# Mutating an antibody Fv against ribosomal protein uL13

The target is large ribosomal subunit protein uL13: MTVIDAKGLILGRLASSVAKQLLSGDEKVYIINAEKAIISGSRAATLREYRETRDRGATEFGPYFPKRPDRILKRTIRGMLPYKRARGRDAMSRLKVYVGVPYELKGAETTTIADADMRLLSSNKYVELGEVSQKMGSKF

The starting Fv, with heavy chain (HC) and light chain (LC) each numbered sequentially: VH: EVQLQQSGPELVKPGASVKISCKASGYKFALSDLNWVKQSHGKNLEWIGLIAAIDNDTRYNQKFKGKATLTVDKSSRTAYMELLSLTSEDSAVYYCARRDMNTRYLRVWGAGTTVTVSS VL: DIQMTQTTSSLSASLGDRVTISCRASQDITKLLHWYQQKPDGTVNLLIFYASKLQSGVPSRFSGSGSGTDYSLTISNLEQEDIATYFCQQSLRFPWTFGGGTKLEIK

In silico complex, binder last:
Amino acid sequence: MTVIDAKGLILGRLASSVAKQLLSGDEKVYIINAEKAIISGSRAATLREYRETRDRGATEFGPYFPKRPDRILKRTIRGMLPYKRARGRDAMSRLKVYVGVPYELKGAETTTIADADMRLLSSNKYVELGEVSQKMGSKF
Amino acid sequence: EVQLQQSGPELVKPGASVKISCKASGYKFALSDLNWVKQSHGKNLEWIGLIAAIDNDTRYNQKFKGKATLTVDKSSRTAYMELLSLTSEDSAVYYCARRDMNTRYLRVWGAGTTVTVSS
Amino acid sequence: DIQMTQTTSSLSASLGDRVTISCRASQDITKLLHWYQQKPDGTVNLLIFYASKLQSGVPSRFSGSGSGTDYSLTISNLEQEDIATYFCQQSLRFPWTFGGGTKLEIK
Repeated sequence: MTVIDAKGLILGRLASSVAKQLLSGDEKVYIINAEKAIISGSRAATLREYRETRDRGATEFGPYFPKRPDRILKRTIRGMLPYKRARGRDAMSRLKVYVGVPYELKGAETTTIADADMRLLSSNKYVELGEVSQKMGSKF
Repeated sequence: EVQLQQSGPELVKPGASVKISCKASGYKFALSDLNWVKQSHGKNLEWIGLIAAIDNDTRYNQKFKGKATLTVDKSSRTAYMELLSLTSEDSAVYYCARRDMNTRYLRVWGAGTTVTVSS
Repeated sequence: DIQMTQTTSSLSASLGDRVTISCRASQDITKLLHWYQQKPDGTVNLLIFYASKLQSGVPSRFSGSGSGTDYSLTISNLEQEDIATYFCQQSLRFPWTFGGGTKLEIK
């Protein structure tokens, strides 16, 4: 089993790396501190984009979009898997994502994903997933 | 350091079941999974499966589905394996082995439990 | 399932010798290959993990190498305490599988 701390990791790169790990082996992956994952780019543009996605999911025929940070991250990873096929469903079944640190994982050694580290950003513009989630109406 | 204490030898009759234990000493039982390995005739090692202490999730070698059932009691830091419908082919030494989080190898092994199915 | 093959089931060598034990996987296991020592009393210890990394407390005369499908364990300067059976194991895919073991004896 693998425990990844999402704090300071770029959401898209984190999700891509986790999707690859899930497809290349059989291991369970736990992600903690999902609310502290980051999205690169201006805060205003990012919040506007996510509000638009939420609003489309609120229509009768629109796809549902989650509001909690852990479910947003899990949905992002799902979008990078063949989740409609058995291989992708199996991969999703091995993924667990948490807001904060669950009691059972307190004091666990964690791994990081070097290619997803926010220090690789060329700009200082980012927003935490927890803020995006709160602005979408989540009380996590 | 983590140590694994396995229950003593078992002599059982064909058709019966047996439940053997593996108690972890040391720290954070929930930060690991417990694996079970069968050794037949002092030779071949076969991975039976694992149980993750954090959520009781299990993964079985297909060969042992229906034969072995893995459980864990967090409060006593003890993993259990129950073997059902015993035959002479189930006579073996059964090891428990701990895998730490973020690793893919069995770092700590118990001393093994000998199960003998009398014919 | 990934088959792990140790073609040498038994090996005799003299004290001080250098011994190499081979392990082959039925497919590329990307260095997810580990070596275990089983002493005659049944005690099992991890020696090498991820093909080449030495476990804490293991003497430096043990080393591992390999990639892809072909891996080896080398014991330099063989000592009496090295009498054991050595198993390789892959952890790329479940079920995890072991080689058949190589029993090392000292002449």

Every structure and binding outcome here comes from a computed prediction, not a measurement.

## HC R59K and HC R99Y

With HC R59K and R99Y, predicted binding comes out far weaker than for the starting design, our first reference. In the reference, HC R59 in CDR-H2 lies near the like-charged target R94, and HC R99 in CDR-H3 forms a salt bridge with target E27. Lysine keeps the first charge, while tyrosine removes the second. The lost charge is the likelier cause, but the variant cannot be placed reliably on the target, and the pair does not separate the two effects.

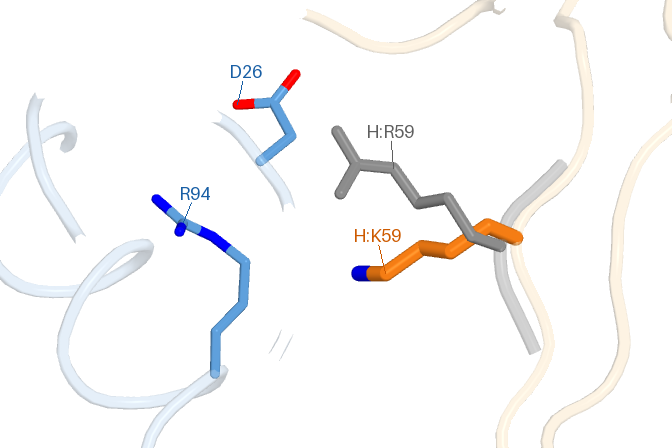
HC R59K near target D26 and R94, with the old side chain gray, the new one orange and target residues blue. Throughout, dashed lines are the polar contacts of just the one model drawn; the text counts only contacts that most of the models share.

## HC T103S and LC F94I

The HC T103S and LC F94I mutations compromise predicted affinity. HC position 103 in CDR-H3 only grazes target M1, before and after. In CDR-L3, isoleucine keeps phenylalanine's packing and backbone hydrogen bond with target D26. Elsewhere, HC R104 gains contact with target E27, and LC R93 loses its salt bridge to target D26. These contacts do not reveal which mutation is responsible, and neither is kept.

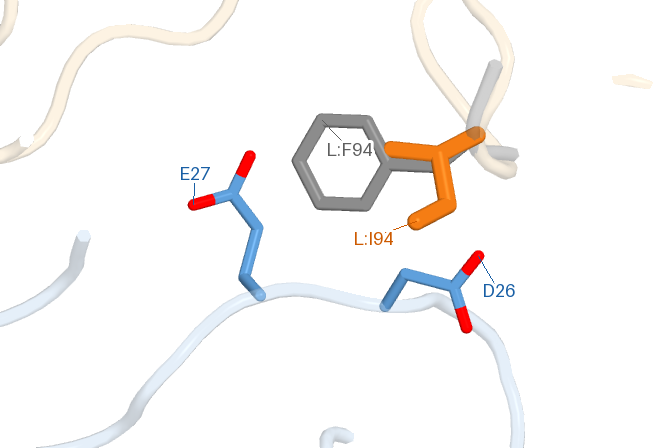
LC F94I beside target D26 and E27.

## HC R99Y

Once HC R99Y alone is in the sequence, affinity is expected to be far lower. No reliable bound structure emerges, so this mutation does severe damage even without HC R59K. A neutral ring cannot replace arginine's salt bridge to target E27, and it may also fit poorly. The reference keeps its arginine.

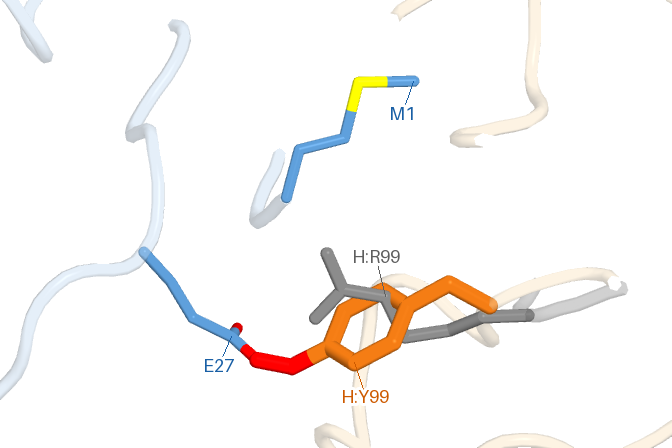
HC R99Y with target M1 and E27.

## HC D57N

With HC D57N, modelled binding is about equal to the reference. This CDR-H2 aspartate rests against target K28 and pairs with its charge. Asparagine keeps only the packing. The bridge from LC R93 to target D26 also disappears, while HC D55 gains packing on target Y30. Neither lost bridge seems essential, in the case of target K28 perhaps because HC D55 also pairs with it. The reference stands.

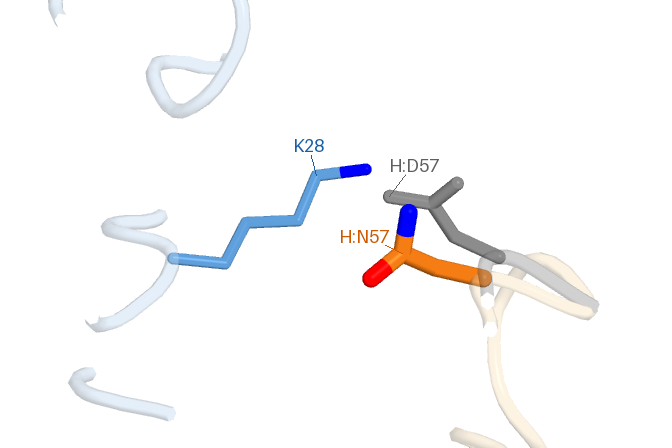
HC D57N next to target K28.

## HC D33Y and HC D57G

The HC D33Y and D57G mutations sharply reduce predicted affinity. In the reference, HC D33 in CDR-H1 sits against target M1, and HC D57 pairs with target K28. The variant adds bulk at one site, removes the side chain at the other and loses both negative charges. Without a dependable model of the complex, the cause stays open. Both mutations are dropped.

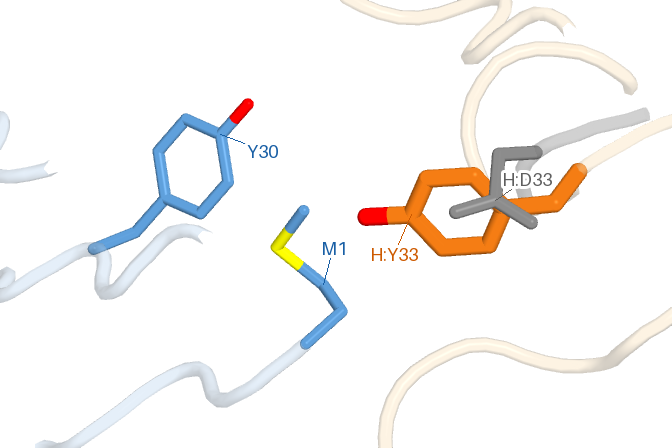
HC D33Y near target M1 and Y30.

## HC S32T and HC D33Y

Once HC S32T and D33Y are in place, computed affinity is far lower. HC S32 only brushes target M1, whereas HC D33 lies directly against it. This variant also lacks a trustworthy bound structure and is set aside. HC D33Y is never tested alone, but its presence in both pairs suggests that a large ring is a poor substitute for a small acid beside the target's N-terminus.

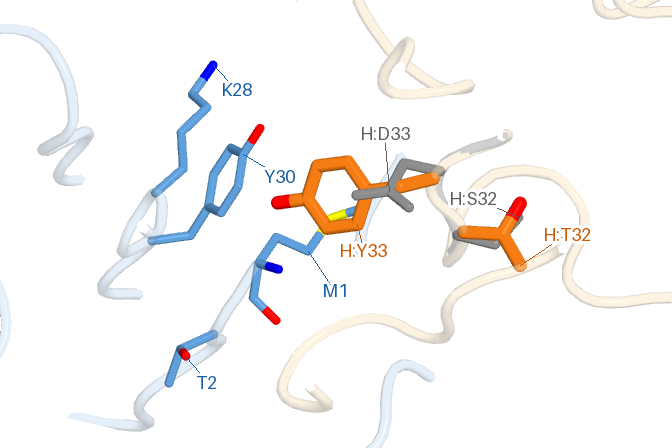
HC D33Y and S32T, overlaid on the reference pose, with target M1, T2, K28 and Y30.

## LC F94Y

With LC F94Y, predicted binding comes out level with the reference. Tyrosine preserves the contacts with target D26 and adds packing and a hydrogen bond to target E27. HC R104 also gains a salt bridge to target E27, and HC A30 meets target E104, but LC R93 loses its bridge to target D26. The gains and losses may cancel, and exposed polar contacts often add little because they compete with water. The mutation is not carried forward.

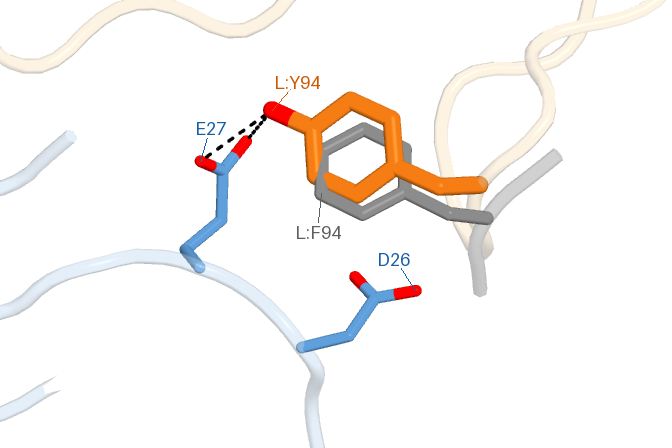
LC F94Y beside target D26 and E27.

## HC L31H

The HC L31H mutation boosts predicted affinity. Leucine at this CDR-H1 position touches target A108, while histidine lies against both G107 and A108 in the same target loop. A flat, polar ring plausibly suits this stretch, where small side chains leave the backbone accessible. This variant becomes the reference.

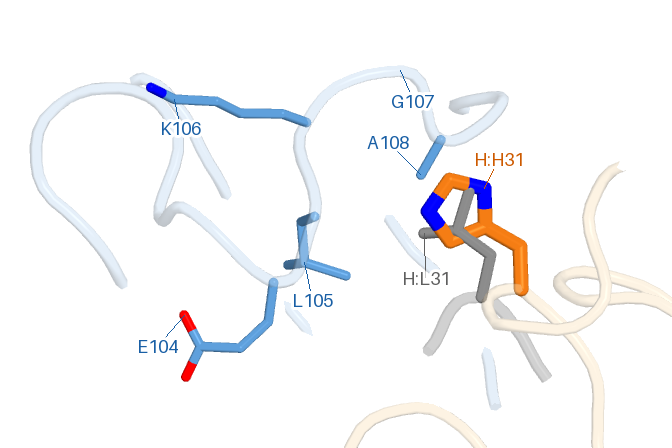
HC L31H alongside target residues E104 to A108.

## HC D57G

Once HC D57G joins the new reference, expected affinity is essentially unchanged. Glycine gives up the salt bridge to target K28 and makes no lasting contact. In possible compensation, HC D55 pairs with target K96, HC R59 hydrogen-bonds to the backbone of target D26, and LC F94 touches target E27. Although the background now differs, this tolerance further implicates HC D33Y in the earlier pairing with D57G. The aspartate stays.

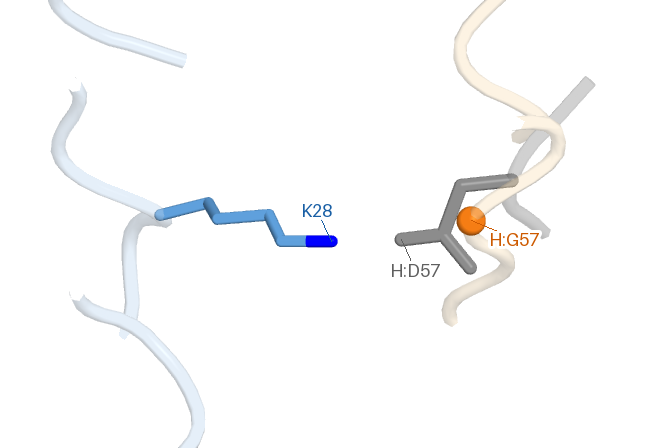
HC D57G next to target K28.

## HC N102Y

With HC N102Y, modelled binding comes out far weaker than for the reference. This CDR-H3 asparagine makes a backbone-to-backbone hydrogen bond with target M1, bonds to the backbones of target V3 and E109, and rests on target T111. Its compact amide can both donate and accept hydrogen bonds in a geometry that tyrosine probably cannot reproduce. The variant has no convincing placement on the target and is discarded.

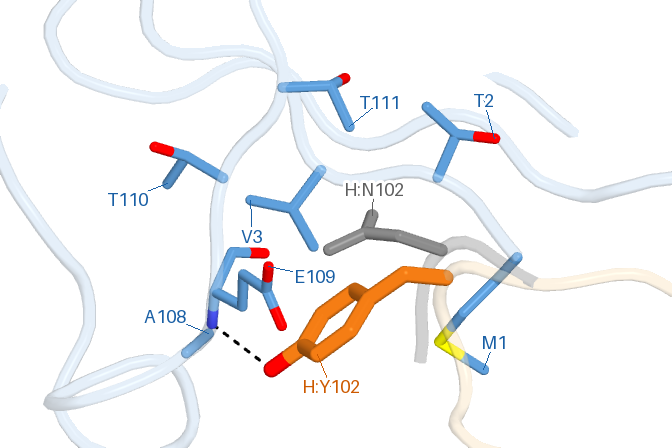
HC N102Y among target M1 to V3 and A108 to T111.

## HC R104Y

The HC R104Y mutation spares predicted affinity. In the reference, this CDR-H3 arginine hardly reaches target E27, and tyrosine packs against that residue without a clear benefit. Compare the same substitution at HC R99, where a salt bridge is at stake: an arginine's value seems to depend on how closely it engages its partner. The reference is unchanged.

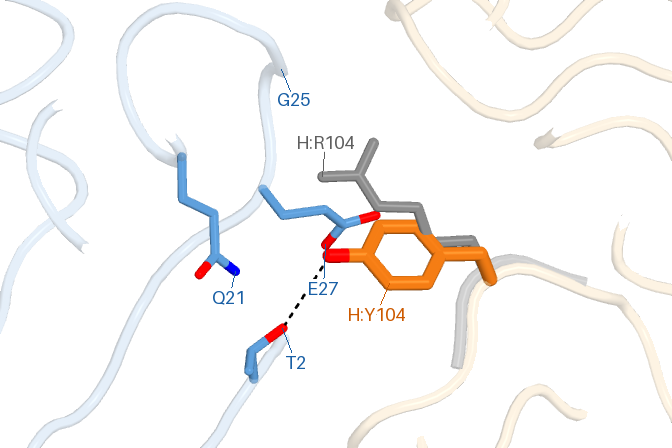
HC R104Y with target T2, Q21, G25 and E27.

## HC R99G and LC F94H

Once HC R99G and LC F94H are in the sequence, affinity is predicted to be far lower. Histidine retains the packing and backbone hydrogen bond with target D26, but glycine loses the salt bridge to target E27. HC D33 gains a hydrogen bond to the backbone of target M1, and HC R59 presses against the like-charged target R94. Given the result for HC R99Y, losing the arginine is the likeliest explanation, though LC F94H may contribute. Neither is retained.

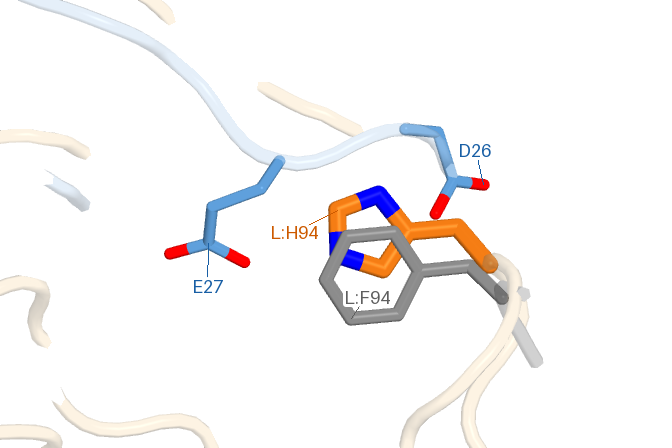
LC F94H beside target D26 and E27.

## HC M101R

With HC M101R, computed binding is much weaker than for the reference. This CDR-H3 methionine nestles against a hydrophobic patch formed by target M1, V3 and L105. Arginine would bring a longer, charged side chain into nonpolar surroundings, where shedding water is costly. That reading is an inference, since the variant's bound structure is uncertain. It is not kept.

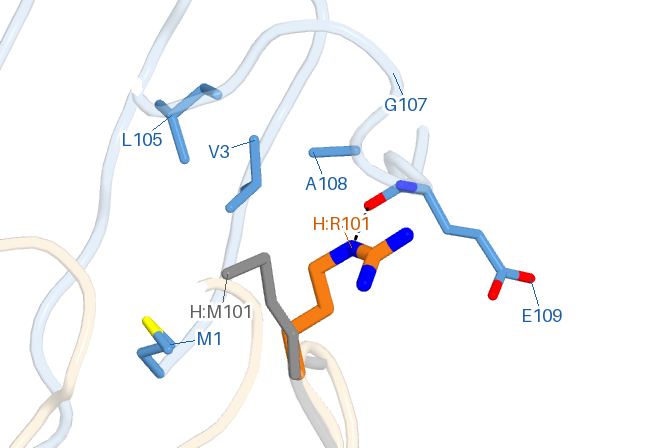
HC M101R near target M1, V3, L105 and G107 to E109.

## HC M101A

The HC M101A mutation leaves predicted affinity about where it is. Alanine still touches target M1 but no longer reaches target V3 or L105. Meanwhile, HC D55 pairs with target K96, HC D57 packs against target K28, and HC R59 bonds to the backbone of target D26. The site apparently tolerates a smaller nonpolar residue much better than a large charged one. Methionine remains in the reference.

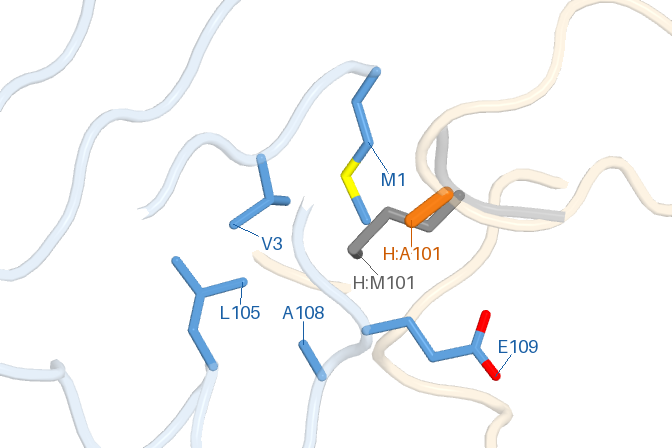
HC M101A near target M1, V3, L105, A108 and E109.

## HC T103W and LC L92N

Once HC T103W and LC L92N are introduced, expected affinity falls steeply. HC T103 has no persistent target contact in the reference, and LC L92 in CDR-L3 only skims target S24, G25 and D26. These contacts do not explain the loss, and the variant yields no reliable complex. Tryptophan's bulk or asparagine's polarity might disturb the antibody's own loops. Both mutations are left behind.

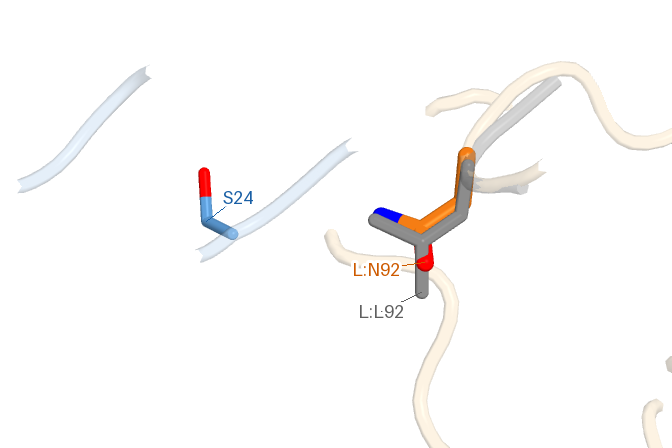
LC L92N, overlaid on the reference pose, near target S24.

## HC A52I and HC I54F

With HC A52I and I54F, predicted binding comes out stronger than for the reference. Both sit in CDR-H2. Alanine at HC position 52 scarcely reaches target M1, whereas isoleucine packs against target M1, K28 and Y30. At HC position 54, phenylalanine keeps isoleucine's contacts with target E104 and L105, gives up target M1, and adds target Y30, Y98 and P102.

Nearby, HC K28 gains a hydrogen bond to the backbone of target K106, HC D55 packs against target Y30, and HC H31 picks up contact with target L105 as HC M101 loses it. The larger hydrophobic side chains probably cover this partly aromatic surface more fully, although their separate contributions are unknown. Both are carried forward.

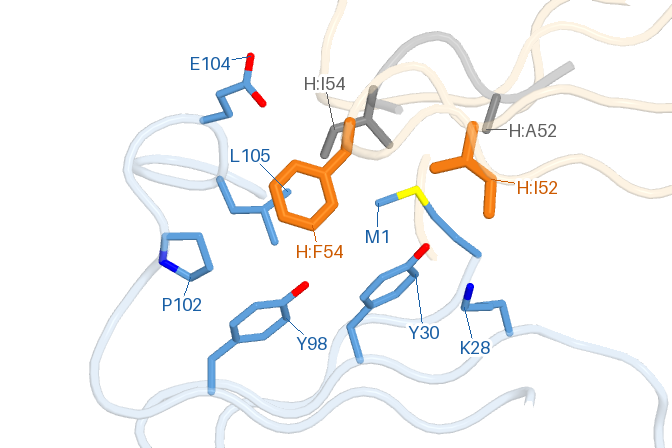
HC A52I and I54F with target M1, K28, Y30, Y98, P102, E104 and L105.

## The final design: HC L31H, A52I and I54F

The best design carries these three HC mutations and is predicted to bind far more strongly than the starting Fv, with a confidently modelled interface.

Its sequence is: VH: EVQLQQSGPELVKPGASVKISCKASGYKFAHSDLNWVKQSHGKNLEWIGLIIAFDNDTRYNQKFKGKATLTVDKSSRTAYMELLSLTSEDSAVYYCARRDMNTRYLRVWGAGTTVTVSS VL: DIQMTQTTSSLSASLGDRVTISCRASQDITKLLHWYQQKPDGTVNLLIFYASKLQSGVPSRFSGSGSGTDYSLTISNLEQEDIATYFCQQSLRFPWTFGGGTKLEIK

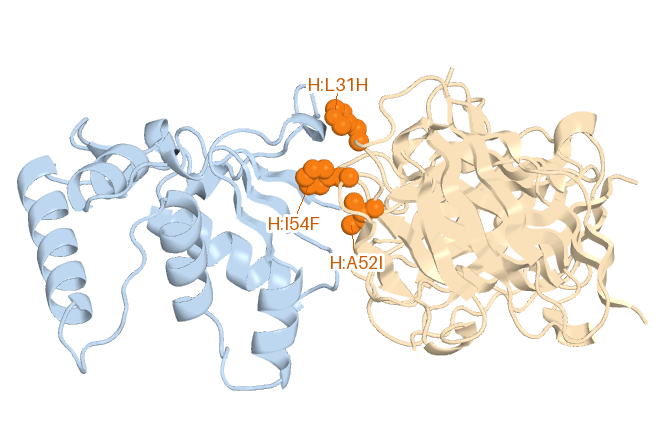
The whole final complex, with the target pale blue, the Fv pale orange and the mutated side chains as orange spheres.

## What this target wants from a binder

The predictions favor keeping two polar anchors in CDR-H3: arginine at HC 99 to pair with target E27, and asparagine at HC 102 to bond with the backbone of target M1, V3 and E109. Around them, they favor histidine at HC 31 against the target loop near A108. They also favor isoleucine at HC 52 together with phenylalanine at HC 54, covering the surface around target M1, Y30, Y98 and L105.

The final model has further support from HC D33 at target M1, HC D55 at target K28 and Y30, and LC R93 and F94 at target D26. Some positions have latitude: HC D57N, D57G, M101A and R104Y, and LC F94Y, each leave predicted affinity about the same.

The predictions argue against removing the arginine at HC 99, putting a bulky ring at HC 102 or probably HC 33, and placing a long, charged side chain at HC 101, where a nonpolar one fits. Overall, they favor fuller packing from CDR-H1 and CDR-H2 with the CDR-H3 anchors left intact.